# Fitting a nanobody to a bacterial cupin protein

The starting design is a 116-residue nanobody (VHH) set against strands and loops of its target, a bacterial (S)-ureidoglycine aminohydrolase cupin domain-containing protein.

Target sequence, possibly one domain of the protein: MIRSFDAWEPVLRHTLASPDKNRSGEVTTAVEALATEGDMEVGVWEHSVGVSTEVEVEEVFFVLSGRGTVTCDSGGRIDLAPGVVGLLPMGAQTTWTVTEPLRKVWITLS

Starting nanobody: QVQLVESGGGLVRTGGSLRLSCAASGSTYGLGAMKWYRQAPGLQREWIATIGTDGIPTYASSVEGRFTGSRENEETVYLYLNNLEPEDTAVYYCEVLHLDERRYYWGQGTQVTVSS

A model of the two together, with the target as the first chain:
Amino acid sequence: MIRSFDAWEPVLRHTLASPDKNRSGEVTTAVEALATEGDMEVGVWEHSVGVSTEVEVEEVFFVLSGRGTVTCDSGGRIDLAPGVVGLLPMGAQTTWTVTEPLRKVWITLS
Amino acid sequence: QVQLVESGGGLVRTGGSLRLSCAASGSTYGLGAMKWYRQAPGLQREWIATIGTDGIPTYASSVEGRFTGSRENEETVYLYLNNLEPEDTAVYYCEVLHLDERRYYWGQGTQVTVSS
């Protein structure tokens, strides 16, 4: 059975990013899983203005709104803007520098 | 930190049924889909079922129609194994992604043995 959901509809509840990830100290994030198919999981994520770090899981994402950059310790940079599709490999150590509040759809595989 | 514990495995005859449970404890706020895998000796681990946060299950073709997954709450899922065959003999594992921690957690597994 085919299914759809509106990636804009969920209103996400933000919490302060944990101290070890919150480079600038004021970042809030929110995440919600919305659907699954097989071993794929799909959801939405938001990041307020500011700088955070992360150790990633394998993920494809699509930016719905916002601006910034994500960089990886091993090299590489993605300039974030609406319409950008990004690929994150398992274990990537990233820095997210968000300059306009960011919302993305994400897809993970385990 | 999240800890997953599977239970409900055992020895059962061909055609029999079992109910497996997976319970998460610890920092369980923000868990994603809970998934079932199995691994028979000498084989690669095989995905068999996913139960999303919305409680909707999906299945691998190898078990569809015989296995049923359900989710009681954020921390607990079940897998009902029906019409079991010797080929279903395996260790059954539960896995979850903690969405905020961005970390996968696995249980230690529960053995299912199907005899003829």
């Amino acid at each position: 059975m085919i299914r759809s959901f509106d990636a804009w509809e969920p209103v996400l509840r933000h919490t302060l990013a944990s101290p070890d990830k919150n480079r600038s100290g004021e970042v809030t994030t929110a995440v919600e899983a919305l659907a699954t198919e097989g071993d794929m999981e799909v959801g939405v994520w938001e990041h307020s203005v500011g700088v955070s770090t992360e150790v990633e899981v394998e993920e494809v994402f699509f930016v719905l709104s916002g601006r910034g950059t994500v960089t990886c310790d091993s090299g590489g940079r993605i300039d974030l803007a609406p319409g950008v599709v990004g690929l994150l490999p398992m274990g990537a150590q990233t820095t997210w520098t968000v300059t306009e509040p960011l919302r993305k759809v994400w897809i993970t595989l385990s | 930190q999240v800890q997953l514990v599977e239970s409900g495995g055992g020895l059962v005859r061909t055609g029999g049924s079992l109910r497996l449970s997976c319970a998460a404890s610890g920092s369980t706020y923000g868990l994603g889909a809970m998934k079932w895998y199995r691994q028979a000796p000498g084989l690669q681990r095989e995905w068999i079922a996913t139960i999303g946060t919305d409680g909707i299950p999906t299945y691998a073709s190898s078990v569809e129609g015989r296995f049923t997954g359900s989710r009681e709450n954020e921390e607990t899922v079940y897998l009902y194994l029906n019409n079991l065959e010797p080929e279903d003999t395996a260790v059954y594992y539960c896995e979850v992604l903690h969405l905020d921690e961005r970390r996968y957690y696995w249980g230690q597994g529960t053995q299912v043995t199907v005899s003829s």

All structures and outcomes here come from computational predictions of the interface, not from measurement. Residues are numbered sequentially along each chain, without an antibody numbering scheme.

All three binding loops take part. In CDR1, the binder's Ala33 and Lys35 meet target Glu41 and Asp39, respectively. Thr50 of CDR2 and framework Trp47 lie along the target stretch from Thr36 to Asp39. CDR3 lays Leu97, Leu99 and Tyr104 against the surface and brings Arg102 to a group of target glutamates. The binder's Lys35, Tyr37 and Glu95 each hydrogen-bond to target Ser110.

Each round makes one change to the reference, the best design so far, and is judged against it.

## 1. Thr50 to Phe

Can Thr50 to Phe be regarded as beneficial for engaging the target?

Prediction: No, it is highly detrimental. In CDR2, threonine rests against target Thr36 and hydrogen-bonds to the backbone of Gly38. The variant cannot be placed reliably, perhaps because the ring is too large for this spot and lacks a hydroxyl. Thr50 stays.

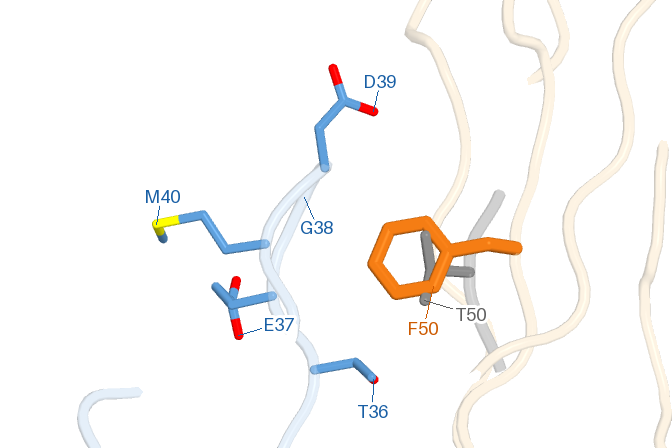
Thr50 to Phe near target Thr36 through Met40, with the old side chain gray, the new one orange and target residues blue. Dashes in these pictures mark polar contacts in a single prediction; the discussion ignores those that don't recur across predictions.

## 2. Thr50 to Val

If the Thr50 to Val variant were made, would it lose grip on the target?

Prediction: Yes, its grip is expected to loosen. Valine keeps the packing against target Thr36 but loses the bond to Gly38. Since the two side chains are similar in shape, the missing hydroxyl is the likely cause. The reference is unchanged.

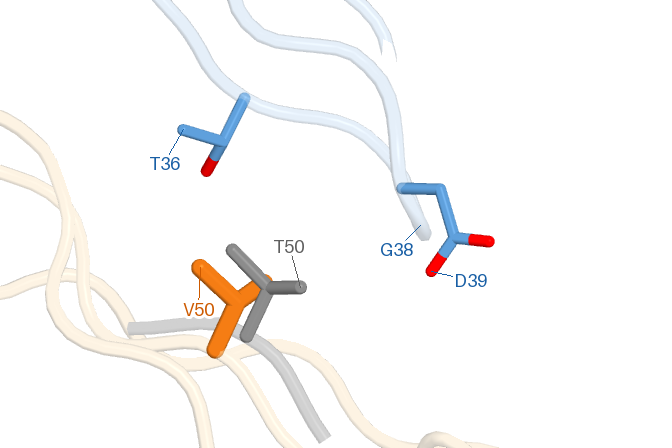
Thr50 to Val beside target Thr36, Gly38 and Asp39.

## 3. Leu97 to Trp

Does Leu97 to Trp compromise recognition of the target?

Prediction: Yes, modelled recognition is severely compromised. This CDR3 leucine sits against target Thr108. Tryptophan yields no dependable arrangement of the complex, which suggests that its double ring does not fit. Leu97 is kept.

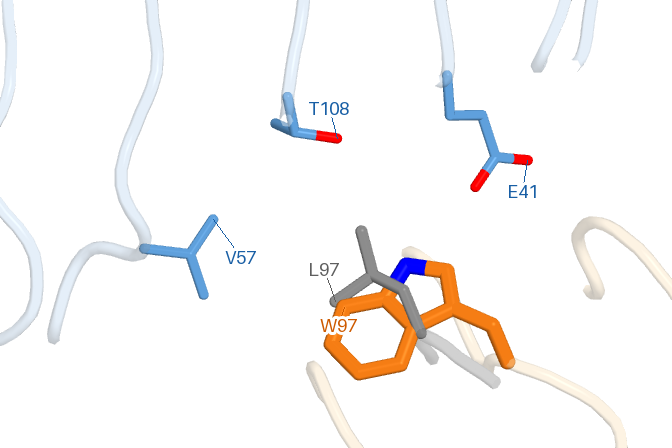
Leu97 to Trp with target Glu41, Val57 and Thr108.

## 4. Gly30 to Lys

Is the Gly30 to Lys variant worth synthesizing if the goal is tighter binding?

Prediction: Yes, likely so, as predicted binding improves. Glycine at this CDR1 position has no steady partner. Lysine lies against target Val31, hydrogen-bonds to its backbone and forms a salt bridge with Glu32. A long, positive side chain seems well suited to reaching that acidic neighbour. Lys30 joins the reference.

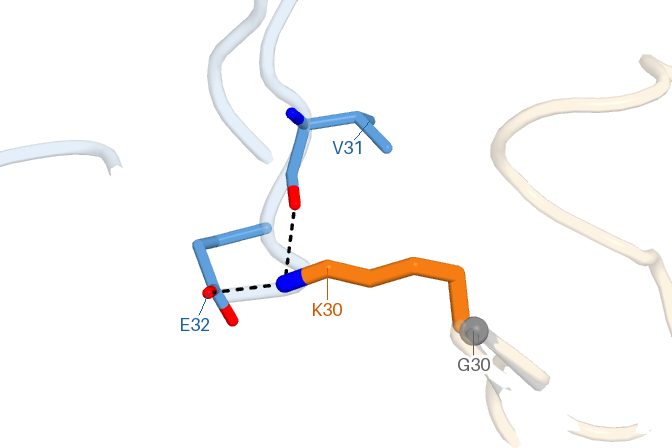
Gly30 to Lys beside target Val31 and Glu32.

## 5. Tyr104 to Arg

Would Tyr104 to Arg hurt the binder's grip?

Prediction: No, binding is expected to hold about steady. The CDR3 tyrosine contacts target Val57, Met90 and Ser110 and bonds to the backbone of Leu109. Arginine keeps the last two partners and gives up Val57 and Met90, while adding hydrogen bonds to Thr108 and Ser110. Binder Lys30 also loses its packing against target Val31. Polar gains may offset the packing losses, and Tyr104 remains.

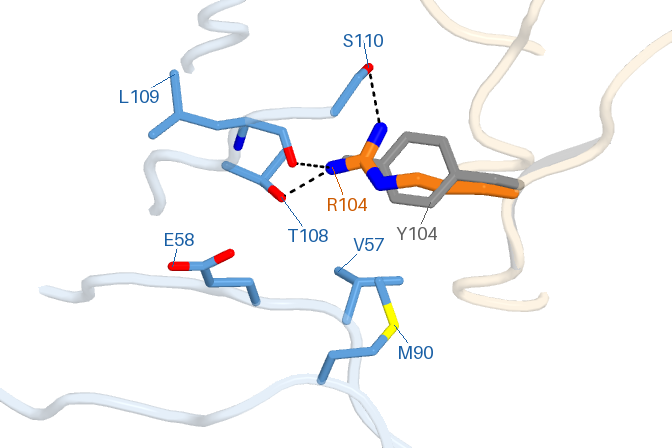
Tyr104 to Arg among target Val57, Met90, Thr108, Leu109 and Ser110.

## 6. Asp100 to Ala

Can Asp100 to Ala be counted as a benefit to target engagement?

Prediction: No, it is computed to be detrimental. The backbone of this CDR3 aspartate hydrogen-bonds to target Lys21, whereas alanine only grazes Lys21 and Val31. Because the lost bond involves the backbone, the side chain may act indirectly, shaping the loop or attracting the lysine. Asp100 stays.

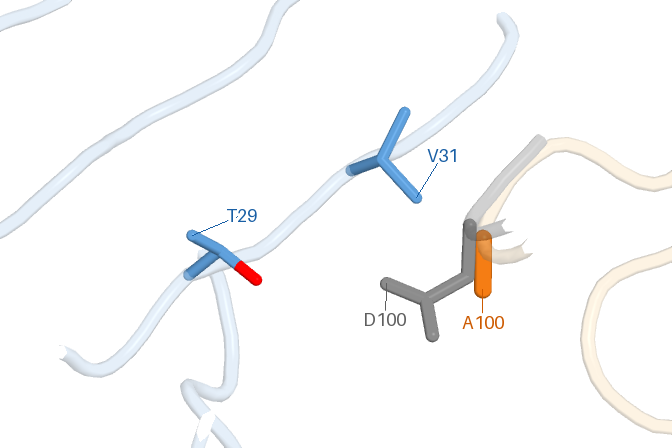
Asp100 to Ala near target Thr29 and Val31.

## 7. Thr58 to Asn

Would a binder with Thr58 changed to Asn lose grip?

Prediction: No, its modelled grip tightens. In CDR2, threonine only brushes target Gly38. Asparagine hydrogen-bonds to target Thr36 and the Gly38 backbone, probably because its amide reaches farther than threonine's hydroxyl. Asn58 is carried forward with Lys30.

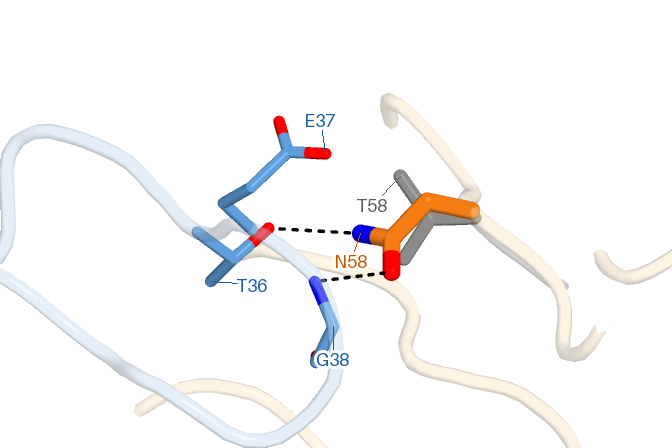
Thr58 to Asn beside target Thr36, Glu37 and Gly38.

## 8. Ile56 to Gln

Does Ile56 to Gln compromise recognition?

Prediction: No, predicted recognition is essentially unaffected. Either residue at this CDR2 position makes only glancing contact with target Thr36, so exchanging a nonpolar side chain for a polar one apparently gains and costs little. The reference keeps Ile56.

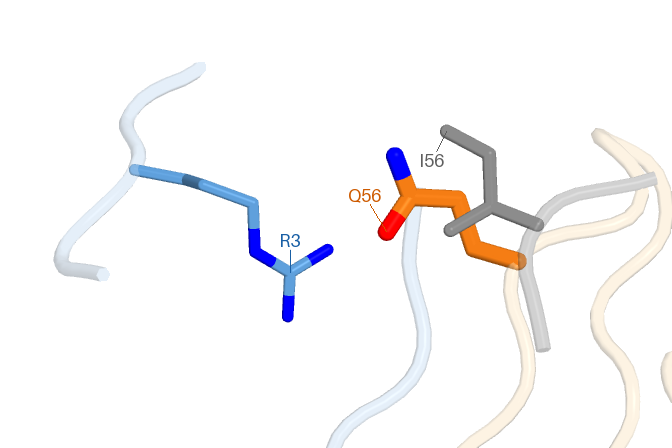
Ile56 to Gln near target Arg3.

## 9. Thr50 to His

Is Thr50 to His worth making for tighter binding?

Prediction: No, it is expected to bind much worse. Histidine preserves threonine's contacts with target Thr36 and Gly38, and adds a bond to the Thr36 backbone and packing against Glu37. Binder Ala33 and Tyr104 gain contacts too. However, binder Lys35 and Trp47 stop packing against target Asp39, and Asn58 loses its bond to Thr36. The ring seems to fit only at its neighbours' expense, so Thr50 stays.

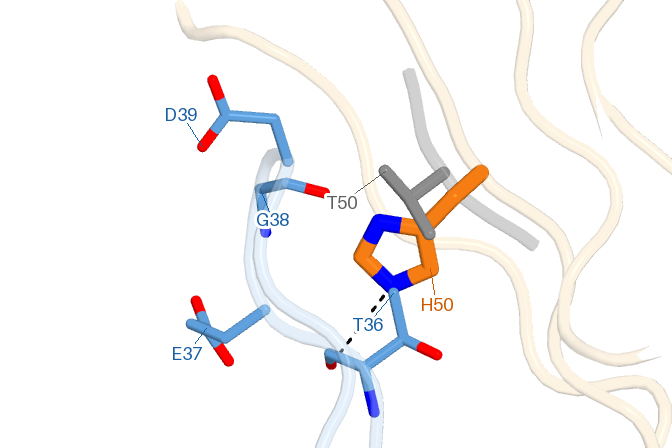
Thr50 to His along target Thr36 through Asp39.

## 10. Arg102 to Gly

Would Arg102 to Gly hurt the binder's hold on the target?

Prediction: Yes, computed binding weakens greatly. Although near target Lys104, a like charge, this CDR3 arginine forms salt bridges with Glu56 and Glu59 and leans on Glu54 and Val57. Glycine merely skims target Val55 and Val57, and binder Lys30 and Leu97 lose contacts as well. Lost charge pairing and a floppier loop could both contribute. Arg102 is retained.

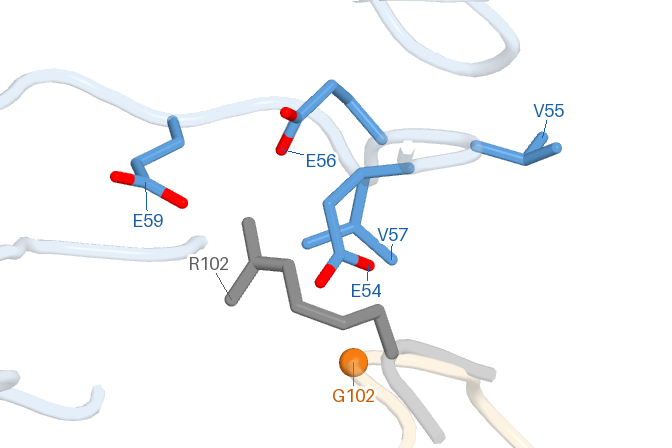
Arg102 to Gly with target Glu54 through Val57 and Glu59.

## 11. Lys35 to Tyr

Can Lys35 to Tyr be regarded as beneficial for engagement?

Prediction: No, it is strongly detrimental in the model. The CDR1 lysine lies against target Asp39 and hydrogen-bonds to its backbone and to Ser110. No convincing complex emerges with tyrosine, whose rigid ring probably cannot bridge these sites as a flexible, amine-tipped chain does. Lys35 stays.

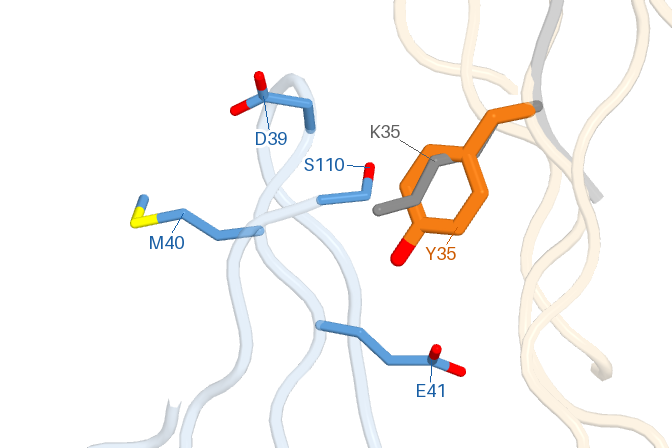
Lys35 to Tyr, overlaid on the earlier design's pose, with target Asp39, Met40, Glu41 and Ser110.

## 12. Ala33 to Arg

If the binder's Ala33 were changed to Arg, would it lose grip?

Prediction: Yes, its predicted grip loosens sharply. Arginine keeps this CDR1 position's backbone bond to target Glu41 and adds packing against Thr36 and Glu41. Other gains include a salt bridge from binder Lys35 to target Asp39. Yet binder Lys35, Tyr37 and Glu95 all lose their hydrogen bonds to target Ser110, suggesting that the added bulk displaces an important network. Ala33 is kept.

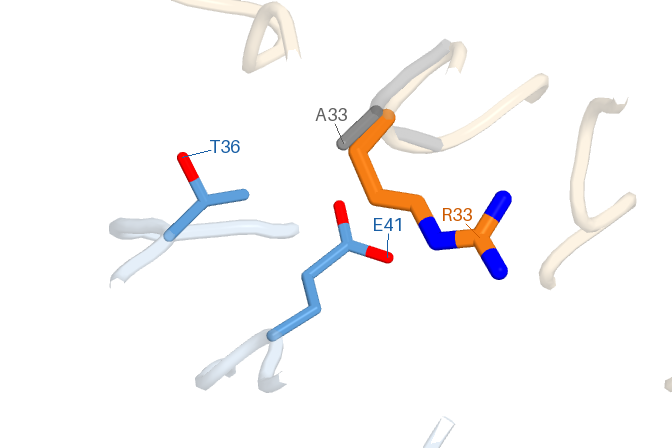
Binder Ala33 to Arg beside target Thr36 and Glu41.

## 13. Ile56 to Trp

Does Ile56 to Trp compromise recognition of the target?

Prediction: No, modelled recognition improves. Where isoleucine scarcely meets target Thr36, tryptophan settles against Met1 and Arg3. Its broad aromatic face plausibly suits both methionine and arginine. Nearby, binder Asn58 gains packing along target Thr36, Glu37 and Gly38, although binder Lys35 loses its packing against Asp39. Trp56 joins Lys30 and Asn58 in the reference.

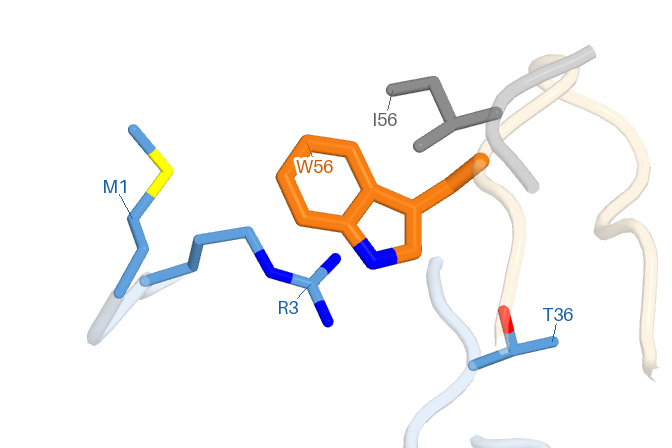
Ile56 to Trp with target Met1, Arg3 and Thr36.

## 14. Leu99 to Val

Is the Leu99 to Val variant worth synthesizing for a tighter hold?

Prediction: No, its expected binding is far weaker. This CDR3 leucine covers a hydrophobic patch of target Val31, Ala33 and Trp106. The shorter valine misses target Ala33, and binder Asn58 loses its Gly38 bond and some packing. Leucine's reach may help seat the wider interface. Leu99 remains.

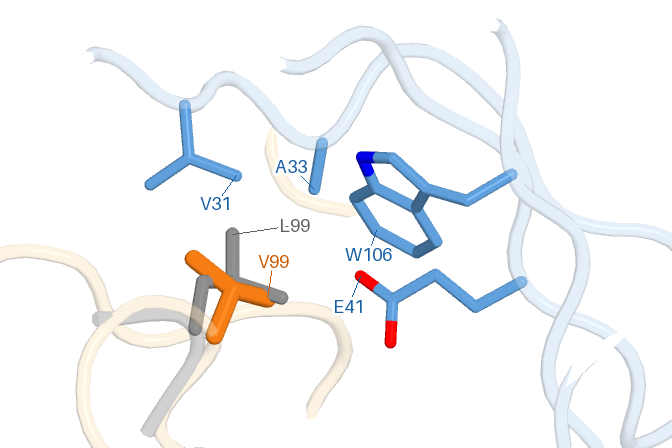
Leu99 to Val among target Val31, Ala33, Glu41 and Trp106.

## 15. Gly32 to Leu

Would Gly32 to Leu hurt the binder's grip?

Prediction: Yes, predicted binding falls steeply. This CDR1 glycine has only faint contact with target Glu41, yet the leucine variant finds no reliable placement. There may be no room for a side chain, or the loop may need glycine's backbone freedom. Gly32 stays.

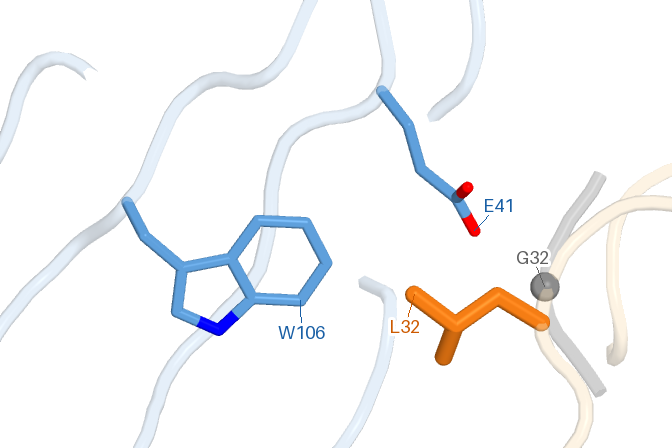
Gly32 to Leu near target Glu41 and Trp106.

## 16. Lys35 to Phe

Can Lys35 to Phe be considered beneficial for engaging the target?

Prediction: No, it is computed to be very detrimental. Phenylalanine's side chain cannot replace lysine's hydrogen bonds to target Ser110 and the Asp39 backbone, and the binder's position becomes uncertain. Together with the tyrosine result, this points to a need for a slender, flexible donor. Lys35 is kept.

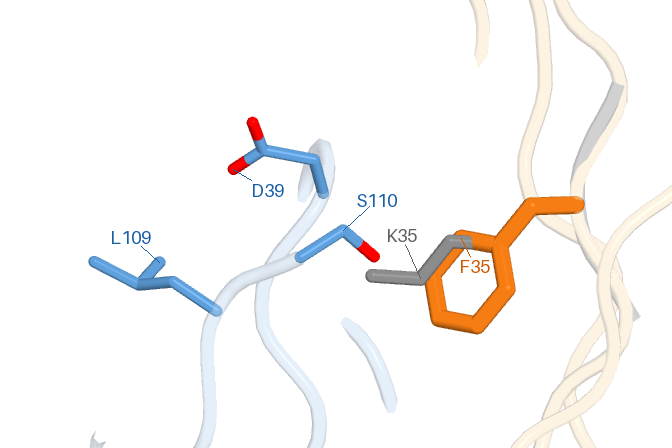
Lys35 to Phe, overlaid on the earlier design's pose, with target Asp39, Leu109 and Ser110.

## 17. Gly52 to Leu

If the Gly52 to Leu variant were made, would it lose grip?

Prediction: Yes, its modelled grip loosens. The CDR2 glycine just brushes target Thr36, while leucine lies along target Ala33 through Thr36. Binder Leu99 also gains contact with target Glu32, but Asn58 stops packing against target Thr36 and Gly38. That disturbance may matter, though the contacts do not clearly explain the decline. Gly52 remains.

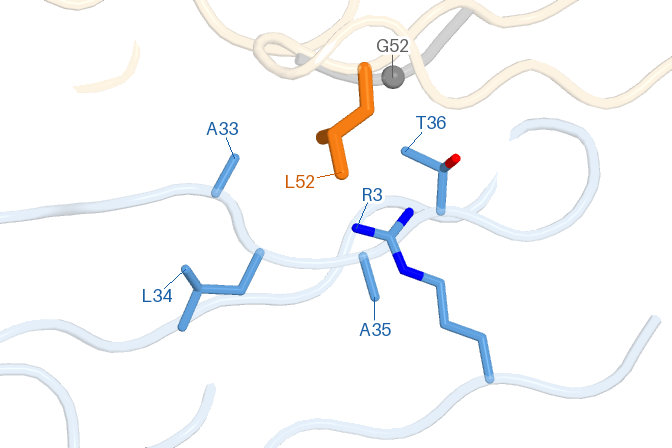
Gly52 to Leu with target Arg3 and Ala33 through Thr36.

## 18. Asn58 to Arg

Does Asn58 to Arg compromise recognition?

Prediction: Yes, predicted recognition suffers badly. Asparagine's hydrogen bonds and close fit along target Thr36 to Gly38 give way to a salt bridge with Glu37 and a positive charge near target Arg3. Binder Lys35 regains packing against target Asp39, but the lost fit and likely repulsion appear to outweigh the gains. Asn58 stays.

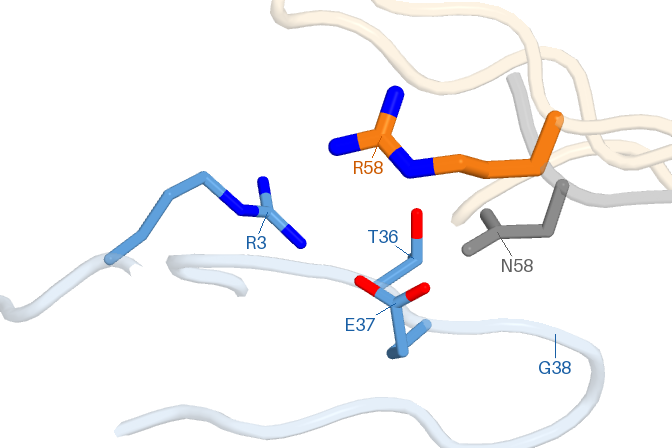
Asn58 to Arg with target Arg3, Thr36, Glu37 and Gly38.

## 19. Leu99 to Phe

Is Leu99 to Phe worth making if the goal is tighter binding?

Prediction: No, it is expected to bind far worse. Leucine fits against target Val31, Ala33 and Trp106, whereas phenylalanine gives no trustworthy complex. Since the smaller valine also fares poorly, this patch seems to select for shape as well as hydrophobicity. Leu99 is retained.

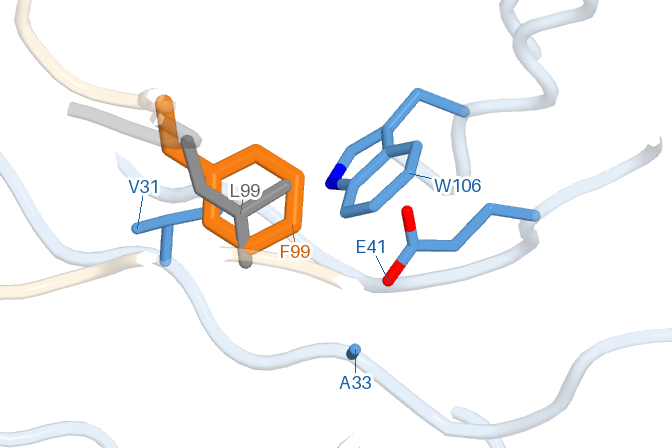
Leu99 to Phe among target Val31, Ala33, Glu41 and Trp106.

## The resulting design

The best design overall is the reference from round 13, combining Gly30 to Lys, Thr58 to Asn and Ile56 to Trp. Its interface is modelled with confidence, and its predicted binding is far better than that of the starting design.

Final nanobody: QVQLVESGGGLVRTGGSLRLSCAASGSTYKLGAMKWYRQAPGLQREWIATIGTDGWPNYASSVEGRFTGSRENEETVYLYLNNLEPEDTAVYYCEVLHLDERRYYWGQGTQVTVSS

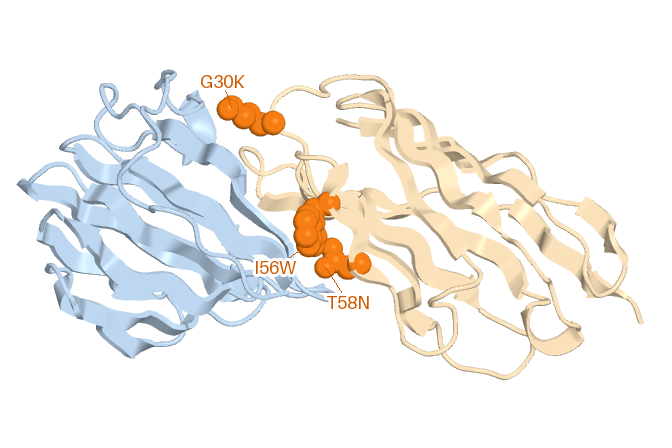
The whole final complex, with the target pale blue, the binder pale orange and the side chains that differ from the start as orange spheres.

## What this target wants from a binder

In CDR3, the predictions favor leucine at 99 on the target's Val31, Ala33 and Trp106 patch, leucine at 97 against Thr108, and arginine at 102, which in the final design pairs with target Glu54, Glu56 and Glu59. Binder position 104 accepts tyrosine or arginine. Aspartate is preferred to alanine at 100, although the backbone bond to target Lys21 finally comes from binder Glu101.

At the centre, they favor polar groups of the right size. Binder Thr50 offers a small hydroxyl-bearing side chain and Asn58 an amide to the target's Thr36 to Gly38 stretch. Binder Lys35 links target Asp39 and Ser110, with the binder's Tyr37 and Glu95 also holding that serine.

The predicted gains come from positions that start with little contact and acquire a matching partner: Asn58, a long positive side chain at 30 for target Glu32, and a large aromatic at 56 for target Met1 and Arg3. Sparse contact does not always mean room to grow, however, as leucine in place of binder Gly32 or Gly52 shows.

The predictions also argue against added bulk at binder positions 33, 50, 58 and 97, aromatic rings at 35 and 99, and shortening Leu99 or Arg102. They favor new contacts that leave the central hydrogen bonds and hydrophobic fit intact.